# Minibinder designs against an aromatic ring-cleaving dioxygenase

The target is an aromatic ring-cleaving dioxygenase from Pseudomonadota.

Target sequence: MHTAHRHRPGHSPWGQATASEPTPRPTSVRPGEATLPVTPRAYTDIKSYHAHIYFDEDSFEKAALLRRWAAERFPVELGNWNLEPRGPHVTPSFYFGFTNDLLPVLVPWLQLNSLGLTILIHPNTGDGRADHLYYALWVNRAQPVNAYNWPAPKPGEREPLEEVFPNVVPTVPLET

Starting binder: MDRDRRRESRREFLQRALERVVERYEEKIVKNGPDGGNAEIIEFLIEILQDLVNQPDFDDDSVDIVFELIEILQELV

This is the structural model for those sequences.
Amino acid sequence: MHTAHRHRPGHSPWGQATASEPTPRPTSVRPGEATLPVTPRAYTDIKSYHAHIYFDEDSFEKAALLRRWAAERFPVELGNWNLEPRGPHVTPSFYFGFTNDLLPVLVPWLQLNSLGLTILIHPNTGDGRADHLYYALWVNRAQPVNAYNWPAPKPGEREPLEEVFPNVVPTVPLET
Amino acid sequence: MDRDRRRESRREFLQRALERVVERYEEKIVKNGPDGGNAEIIEFLIEILQDLVNQPDFDDDSVDIVFELIEILQELV
Repeated sequence: MHTAHRHRPGHSPWGQATASEPTPRPTSVRPGEATLPVTPRAYTDIKSYHAHIYFDEDSFEKAALLRRWAAERFPVELGNWNLEPRGPHVTPSFYFGFTNDLLPVLVPWLQLNSLGLTILIHPNTGDGRADHLYYALWVNRAQPVNAYNWPAPKPGEREPLEEVFPNVVPTVPLET
Repeated sequence: MDRDRRRESRREFLQRALERVVERYEEKIVKNGPDGGNAEIIEFLIEILQDLVNQPDFDDDSVDIVFELIEILQELV
């Protein structure tokens, strides 16, 4: 027998409100661009990547399995578990930080091994707001990211480089 | 900042997550008892909880809750 379960309005399973207000829609013009740009941005503006793995109490063991699988196979920066919404992330999550050279393998690997989880993959360009909102790639169904109120980099200021520091050593060869 | 609310929220998450795992594997867990296929699931859950408590920024006040859960699970193996 298949039972449909309706989520309670305005209630997070963790006792905190999730994004109960709609995330503000970004303007039609990207930050800092009052008119159309004349040249594309250089791809070398990307310094690293993050992949954020989203989950809830119904998918916790899938998230843990994916975390273990990836840490065993890739030299990533493994972020802490967040068992409640944190920062712009409206569900529990953790992240992998990875260098650009891993992109051609890790991203497809995450696509095939998501276990049905929602995954946000974004570059780190020195503009965290744009990274999460305009430059995002999604595995599975996208979800809100509450970054619309983050400041853009101020004119003449440089945000610190978003370096990643791998903190796990792979012990399992990739399946081929 | 409400530290006590966060600690209770993390505990509730872990309890609900473990309940969801039990519900999904209820037939296997009940049928096999402490020794059968339950051992693999319970060992996996213990590994997850150990990974959680070993993270660098894990809240010291929540450590006791996680170790209590690990002890409960270890008694089922």

All structures and changes in binding described here come from computation, not from experiment.

Design 1. The binder edits are F13L, V21F, I48R and Q55N. In helix 1, F13 lies against target F55, D56, E57, F60, L83 and P92, and V21 against target E61. I48 in helix 2 meets target F60 and A64, while the loop residue Q55 rests on target N80 and W81 and hydrogen-bonds to the W81 backbone. The design comes out behind the starting binder in the prediction. It has no reliable placement, but shrinking F13 and putting a charge into a nonpolar contact at 48 are both plausible costs.

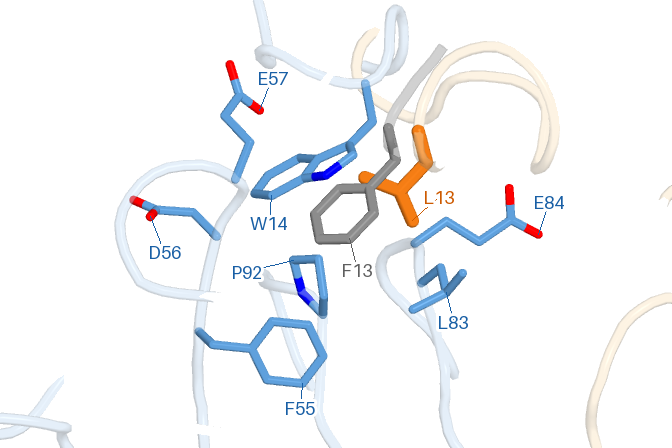
F13L overlaid on the earlier pose near target F55, E57, L83 and P92, with the old side chain gray, the new one orange and target residues blue. Each close-up shows one of several predicted models, with close polar atoms joined by dashes; only those that persist from model to model count as bonds in the text.

Design 2. The edits are L14I and R20K in helix 1, with P56L and D57A in the loop after helix 2. L14 touches target L83, R20 forms a salt bridge with target D58, and P56 and D57 only graze target N80. This is a poorer predicted binder than the incumbent, still the starting sequence. Its position on the target is uncertain, so it is unclear whether the conservative helix edits or the altered loop are responsible.

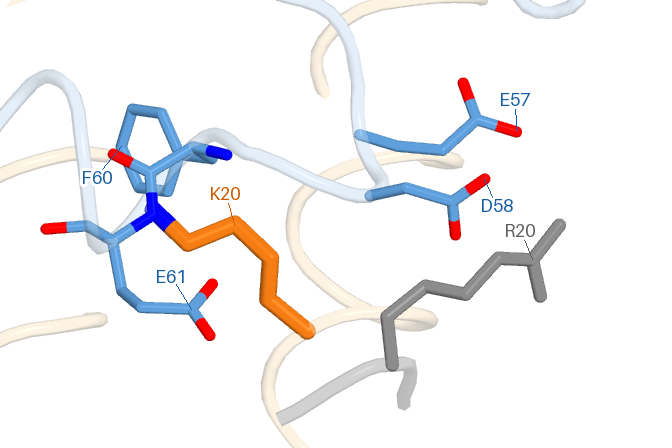
R20K overlaid on the earlier pose beside target E57, D58, F60 and E61.

Design 3. This design combines F13I, R16Q, L52E and Q55H. F13 and Q55 make the contacts described above, R16 leans on target E57, and L52 in helix 2 sits against target W81 and L83. The combination is predicted to be deleterious, and no dependable complex emerges. Pressing a glutamate against tryptophan and leucine is probably costly, as is losing the broad ring at 13.

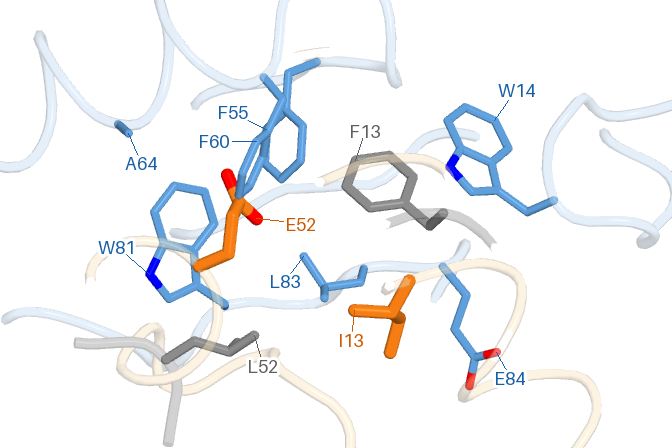
F13I and L52E overlaid on the earlier pose among target F55, F60, W81 and L83.

Design 4. The edits are S9P, A17V, F44W and D51N. In helix 1, S9 brushes target E84 and A17 lies against target E57 and F60. In helix 2, F44 covers target A64 and L65, and D51 has faint contact with target R67 and W81. The prediction puts the design behind the incumbent and leaves its docking unresolved. Proline may disrupt helix 1, and the larger side chains at 17 and 44 may crowd the interface.

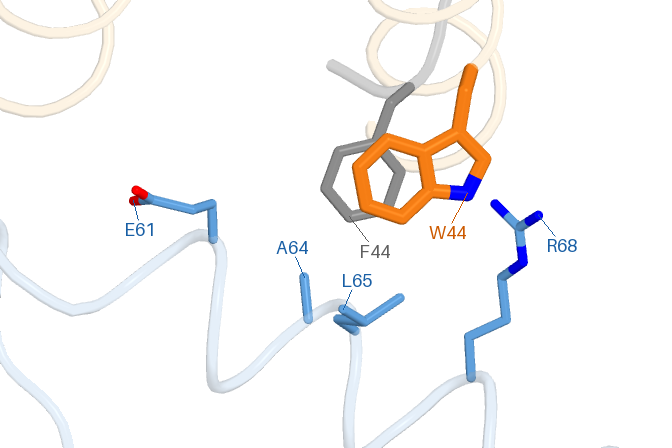
F44W overlaid on the earlier pose next to target E61, A64, L65 and R68.

Design 5. S9I replaces the serine that brushes target E84, and L52I replaces the leucine against target W81 and L83. The design comes out far ahead in the prediction and becomes the incumbent. I9 now rests firmly on target E84. I52 keeps the old contacts and adds target F60, and the binder's I48 gains target W81. The likely benefit is a closer nonpolar fit around the target's aromatic rings together with a fuller contact at 9, though the shares of the two edits cannot be separated.

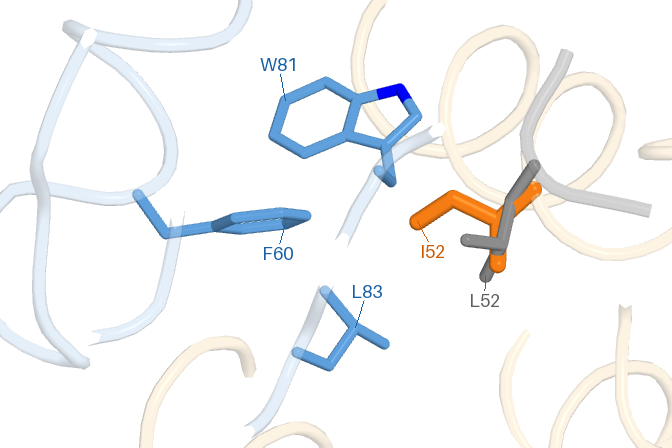
L52I with target F60, W81 and L83.

Design 6. The edits are R16M, R20D, R24H and P56H. In the incumbent, R16 forms a salt bridge with target E57, R20 with target E57 and D58, and R24 with target E61, while P56 grazes target N80. The result is a much poorer predicted binder, with no trustworthy docked structure. Stripping the arginines from this acidic stretch of the target probably removes attraction, and the new aspartate may add repulsion.

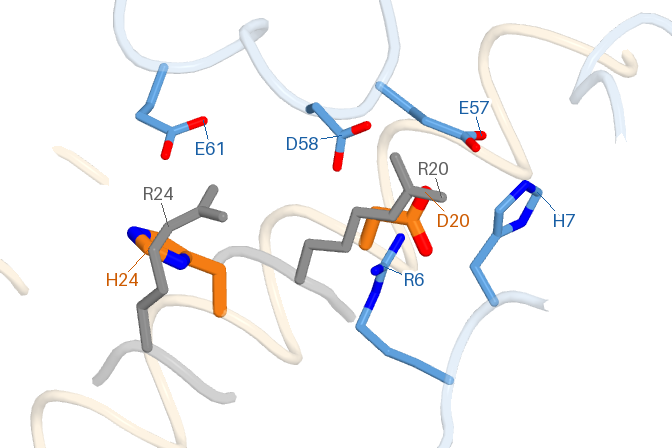
R20D and R24H overlaid on the earlier pose near target E57, D58 and E61.

Design 7. L14V shortens the residue touching target L83, and Q55Y replaces the glutamine that lies on target N80 and W81 and bonds to the W81 backbone. Together they are predicted to be strongly deleterious. The modelled placement is unreliable, but valine may fall short of target L83, and tyrosine is unlikely to reproduce the geometry of the glutamine's hydrogen bond.

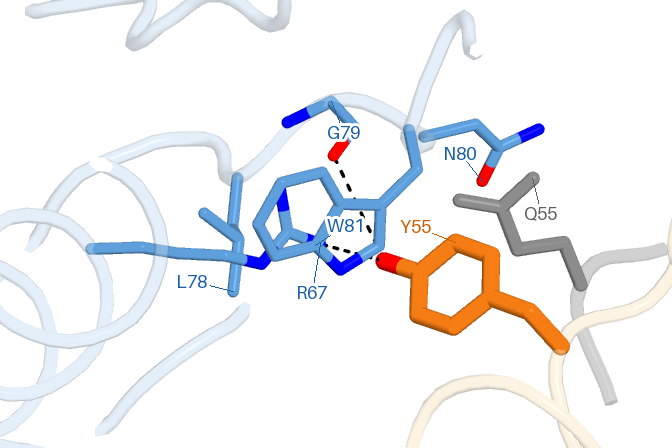
Q55Y near target R67, L78, N80 and W81.

Design 8. The edits are R5L, E12K, I48G and D57N. R5 and E12 in helix 1 have no lasting contact with the target. I48 sits against target F60, A64 and W81, and D57 hydrogen-bonds to target N80. The design falls far behind in the prediction and finds no convincing position. Glycine at 48 is a natural suspect, since it removes a central nonpolar side chain and tends to destabilize a helix.

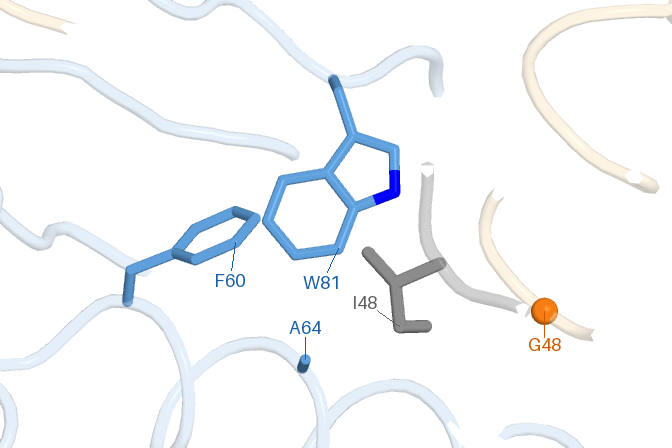
I48G overlaid on the earlier pose facing target F60, A64 and W81.

Design 9. R24L changes the arginine paired with target E61. D51E lengthens the aspartate that, in the incumbent, forms a salt bridge with target R67 and a hydrogen bond to target W81. Predicted binding is much poorer, and the complex is too uncertain to yield contacts. Leucine cannot pair with a carboxylate, whereas glutamate keeps the charge at 51, so R24L is the likelier cause.

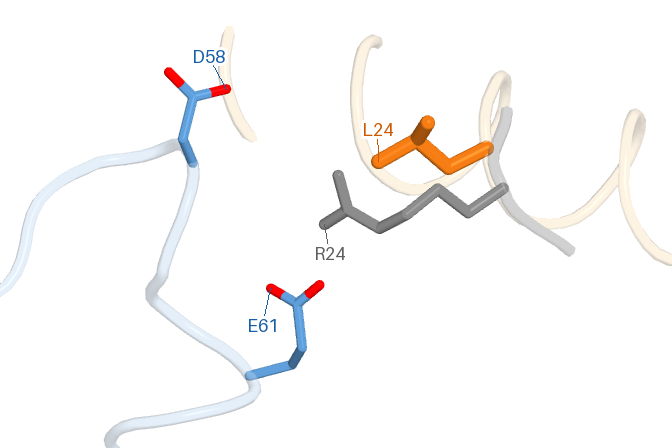
R24L overlaid on the earlier pose beside target D58 and E61.

Design 10. The edits are E47A, at the helix 2 residue that forms a salt bridge with target R68, and Q55M, at the glutamine bonded to the target W81 backbone. This design comes out far behind the incumbent in the prediction. A47 makes no persistent contact, and M55 only skims target R67 and W81. Methionine has no amide to make the backbone bond, which may explain the drop, although neither edit is tested alone.

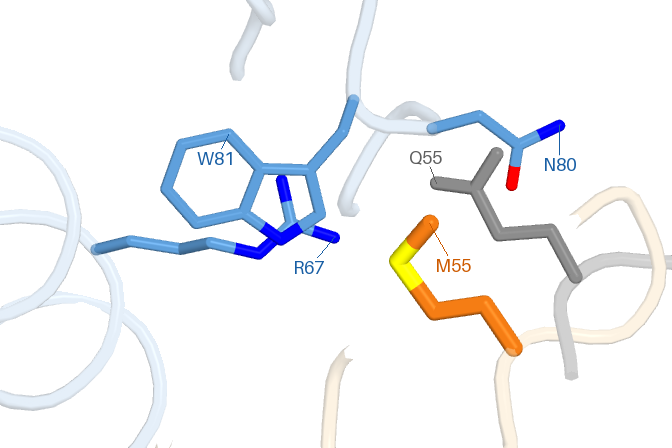
Q55M with target R67, N80 and W81.

Design 11. The only edit is I48S, at the helix 2 position against target F60, A64 and W81. It is predicted to be strongly deleterious, and the binder no longer docks convincingly. Here the loss belongs to one position. A small polar side chain presumably leaves the nonpolar patch unfilled, which also fits the poorer predictions for the designs with arginine or glycine at 48.

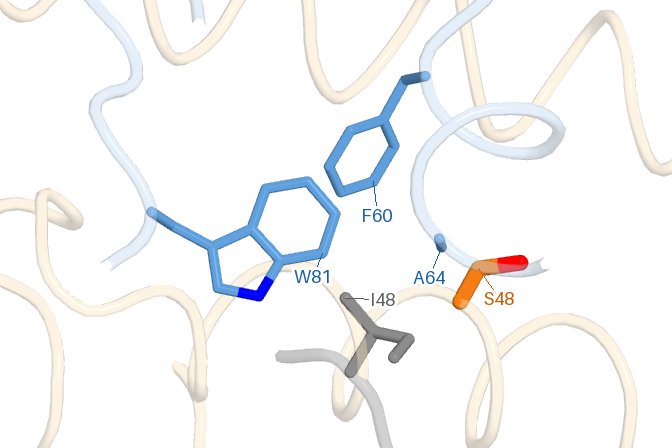
I48S overlaid on the earlier pose facing target F60, A64 and W81.

Design 12. This design carries F13L, E19P, E23R and E47M. F13 spans the target surface from F55 and F60 to L83 and P92, and E47 pairs with target R68. E19 and E23 in helix 1 have no stable partner on the target. It is a far poorer predicted binder, with an undetermined binding position. The smaller residue at 13 and a proline within helix 1 could each account for that.

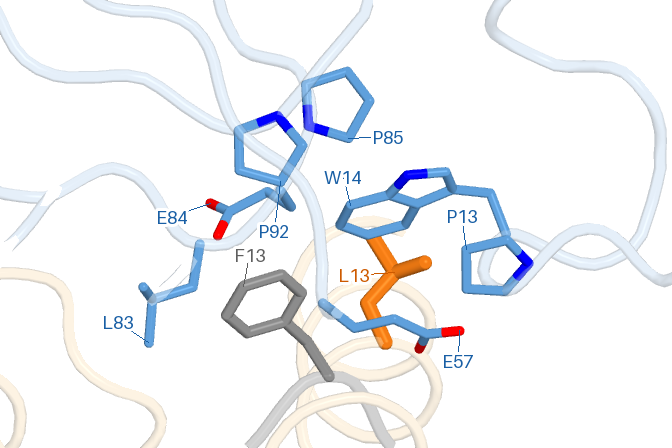
F13L overlaid on the earlier pose near target W14, E57, L83 and P92.

Design 13. The edits, all in helix 2, are I41M, E47D, L49F and D51E. I41 and L49 make no sustained target contact, E47 pairs with target R68, and D51 bonds to target R67 and W81. The set is predicted to be beneficial, and all four edits pass into the new incumbent. F49 reaches target F60, while M41 stays off the interface. E51 keeps the salt bridge to target R67 without the hydrogen bond to target W81, and D47 only brushes target R68. The binder also loses packing from R10 to target E84, and from A17 and R20 to target E57. The added aromatic contact may outweigh these losses, but no edit is isolated. The result suggests that the salt bridge at 47 is dispensable and that R24L was the main cost in design 9.

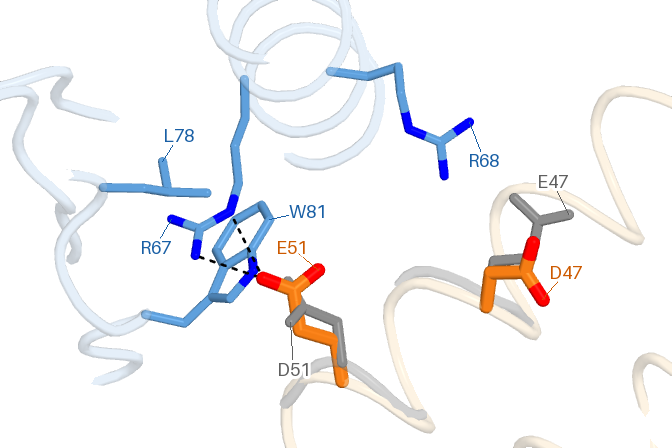
D51E and E47D with target R67, R68, L78 and W81.

Design 14. E51M replaces the partner of target R67, and Q55T shortens the residue lying on target N80 and W81. The prediction places this design far behind the incumbent. M51 has no regular contact, T55 only grazes target W81, and the binder shifts, so that I48 loses target W81 and I52 loses target L83. The salt bridge and backbone hydrogen bond may together hold the end of helix 2 in place for its nonpolar contacts.

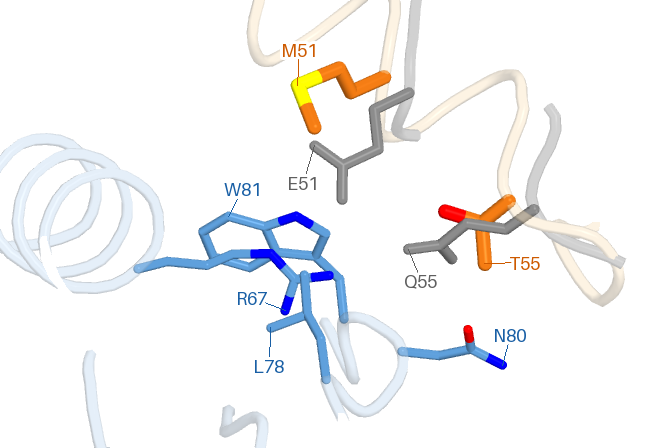
Q55T and E51M with target R67, L78, N80 and W81.

Design 15. The single edit is I72Q, in helix 3, where the isoleucine has no lasting contact with the target. The design is a better predicted binder and becomes the incumbent. Q72 also stays clear of the target, so the contacts do not explain the gain.

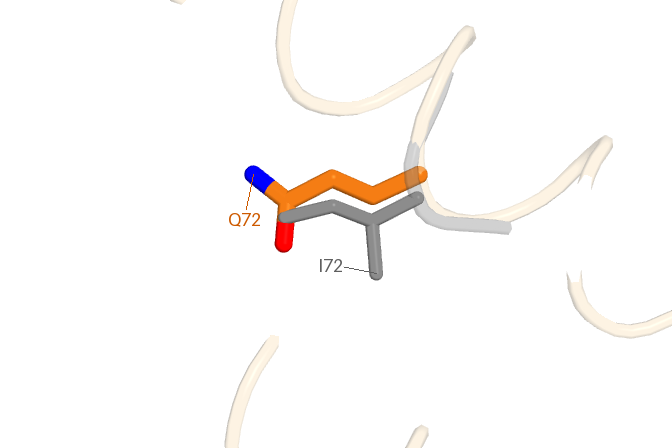
I72Q, with no target residue close enough to be drawn.

Design 15 is the best overall and comes out far ahead of the starting binder in the prediction, with a confidently modelled interface. It carries S9I, I41M, E47D, L49F, D51E, L52I and I72Q.

Final binder: MDRDRRREIRREFLQRALERVVERYEEKIVKNGPDGGNAEMIEFLIDIFQEIVNQPDFDDDSVDIVFELIEQLQELV

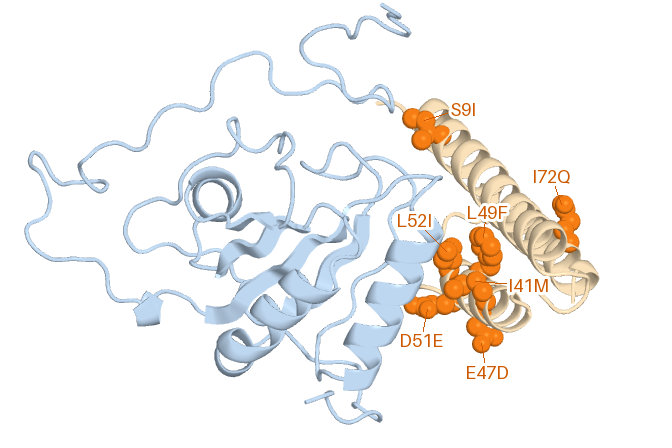
The final complex, with the target pale blue, the binder pale orange and the side chains that differ from the start as orange spheres.

The predictions favor a binder that covers target F60, A64, W81 and L83 with sizeable nonpolar side chains. The clearest case is isoleucine at binder position 48. The best design surrounds it with F13, L14, F44, F49 and I52 and places I9 against target E84, although the evidence for these comes from combined edits.

Around that center, the predictions favor arginines at binder positions 16, 20 and 24, facing target E57, D58 and E61, and an acidic residue at 51, facing target R67. They also favor glutamine at 55 for its bond to the target W81 backbone, as every design that replaces it comes out behind. The salt bridge to target R68 appears less important. On the same evidence, avoid small or charged residues at 48, a charge at 52, smaller residues at 13, removal of the arginines facing the acidic stretch, and proline within helix 1.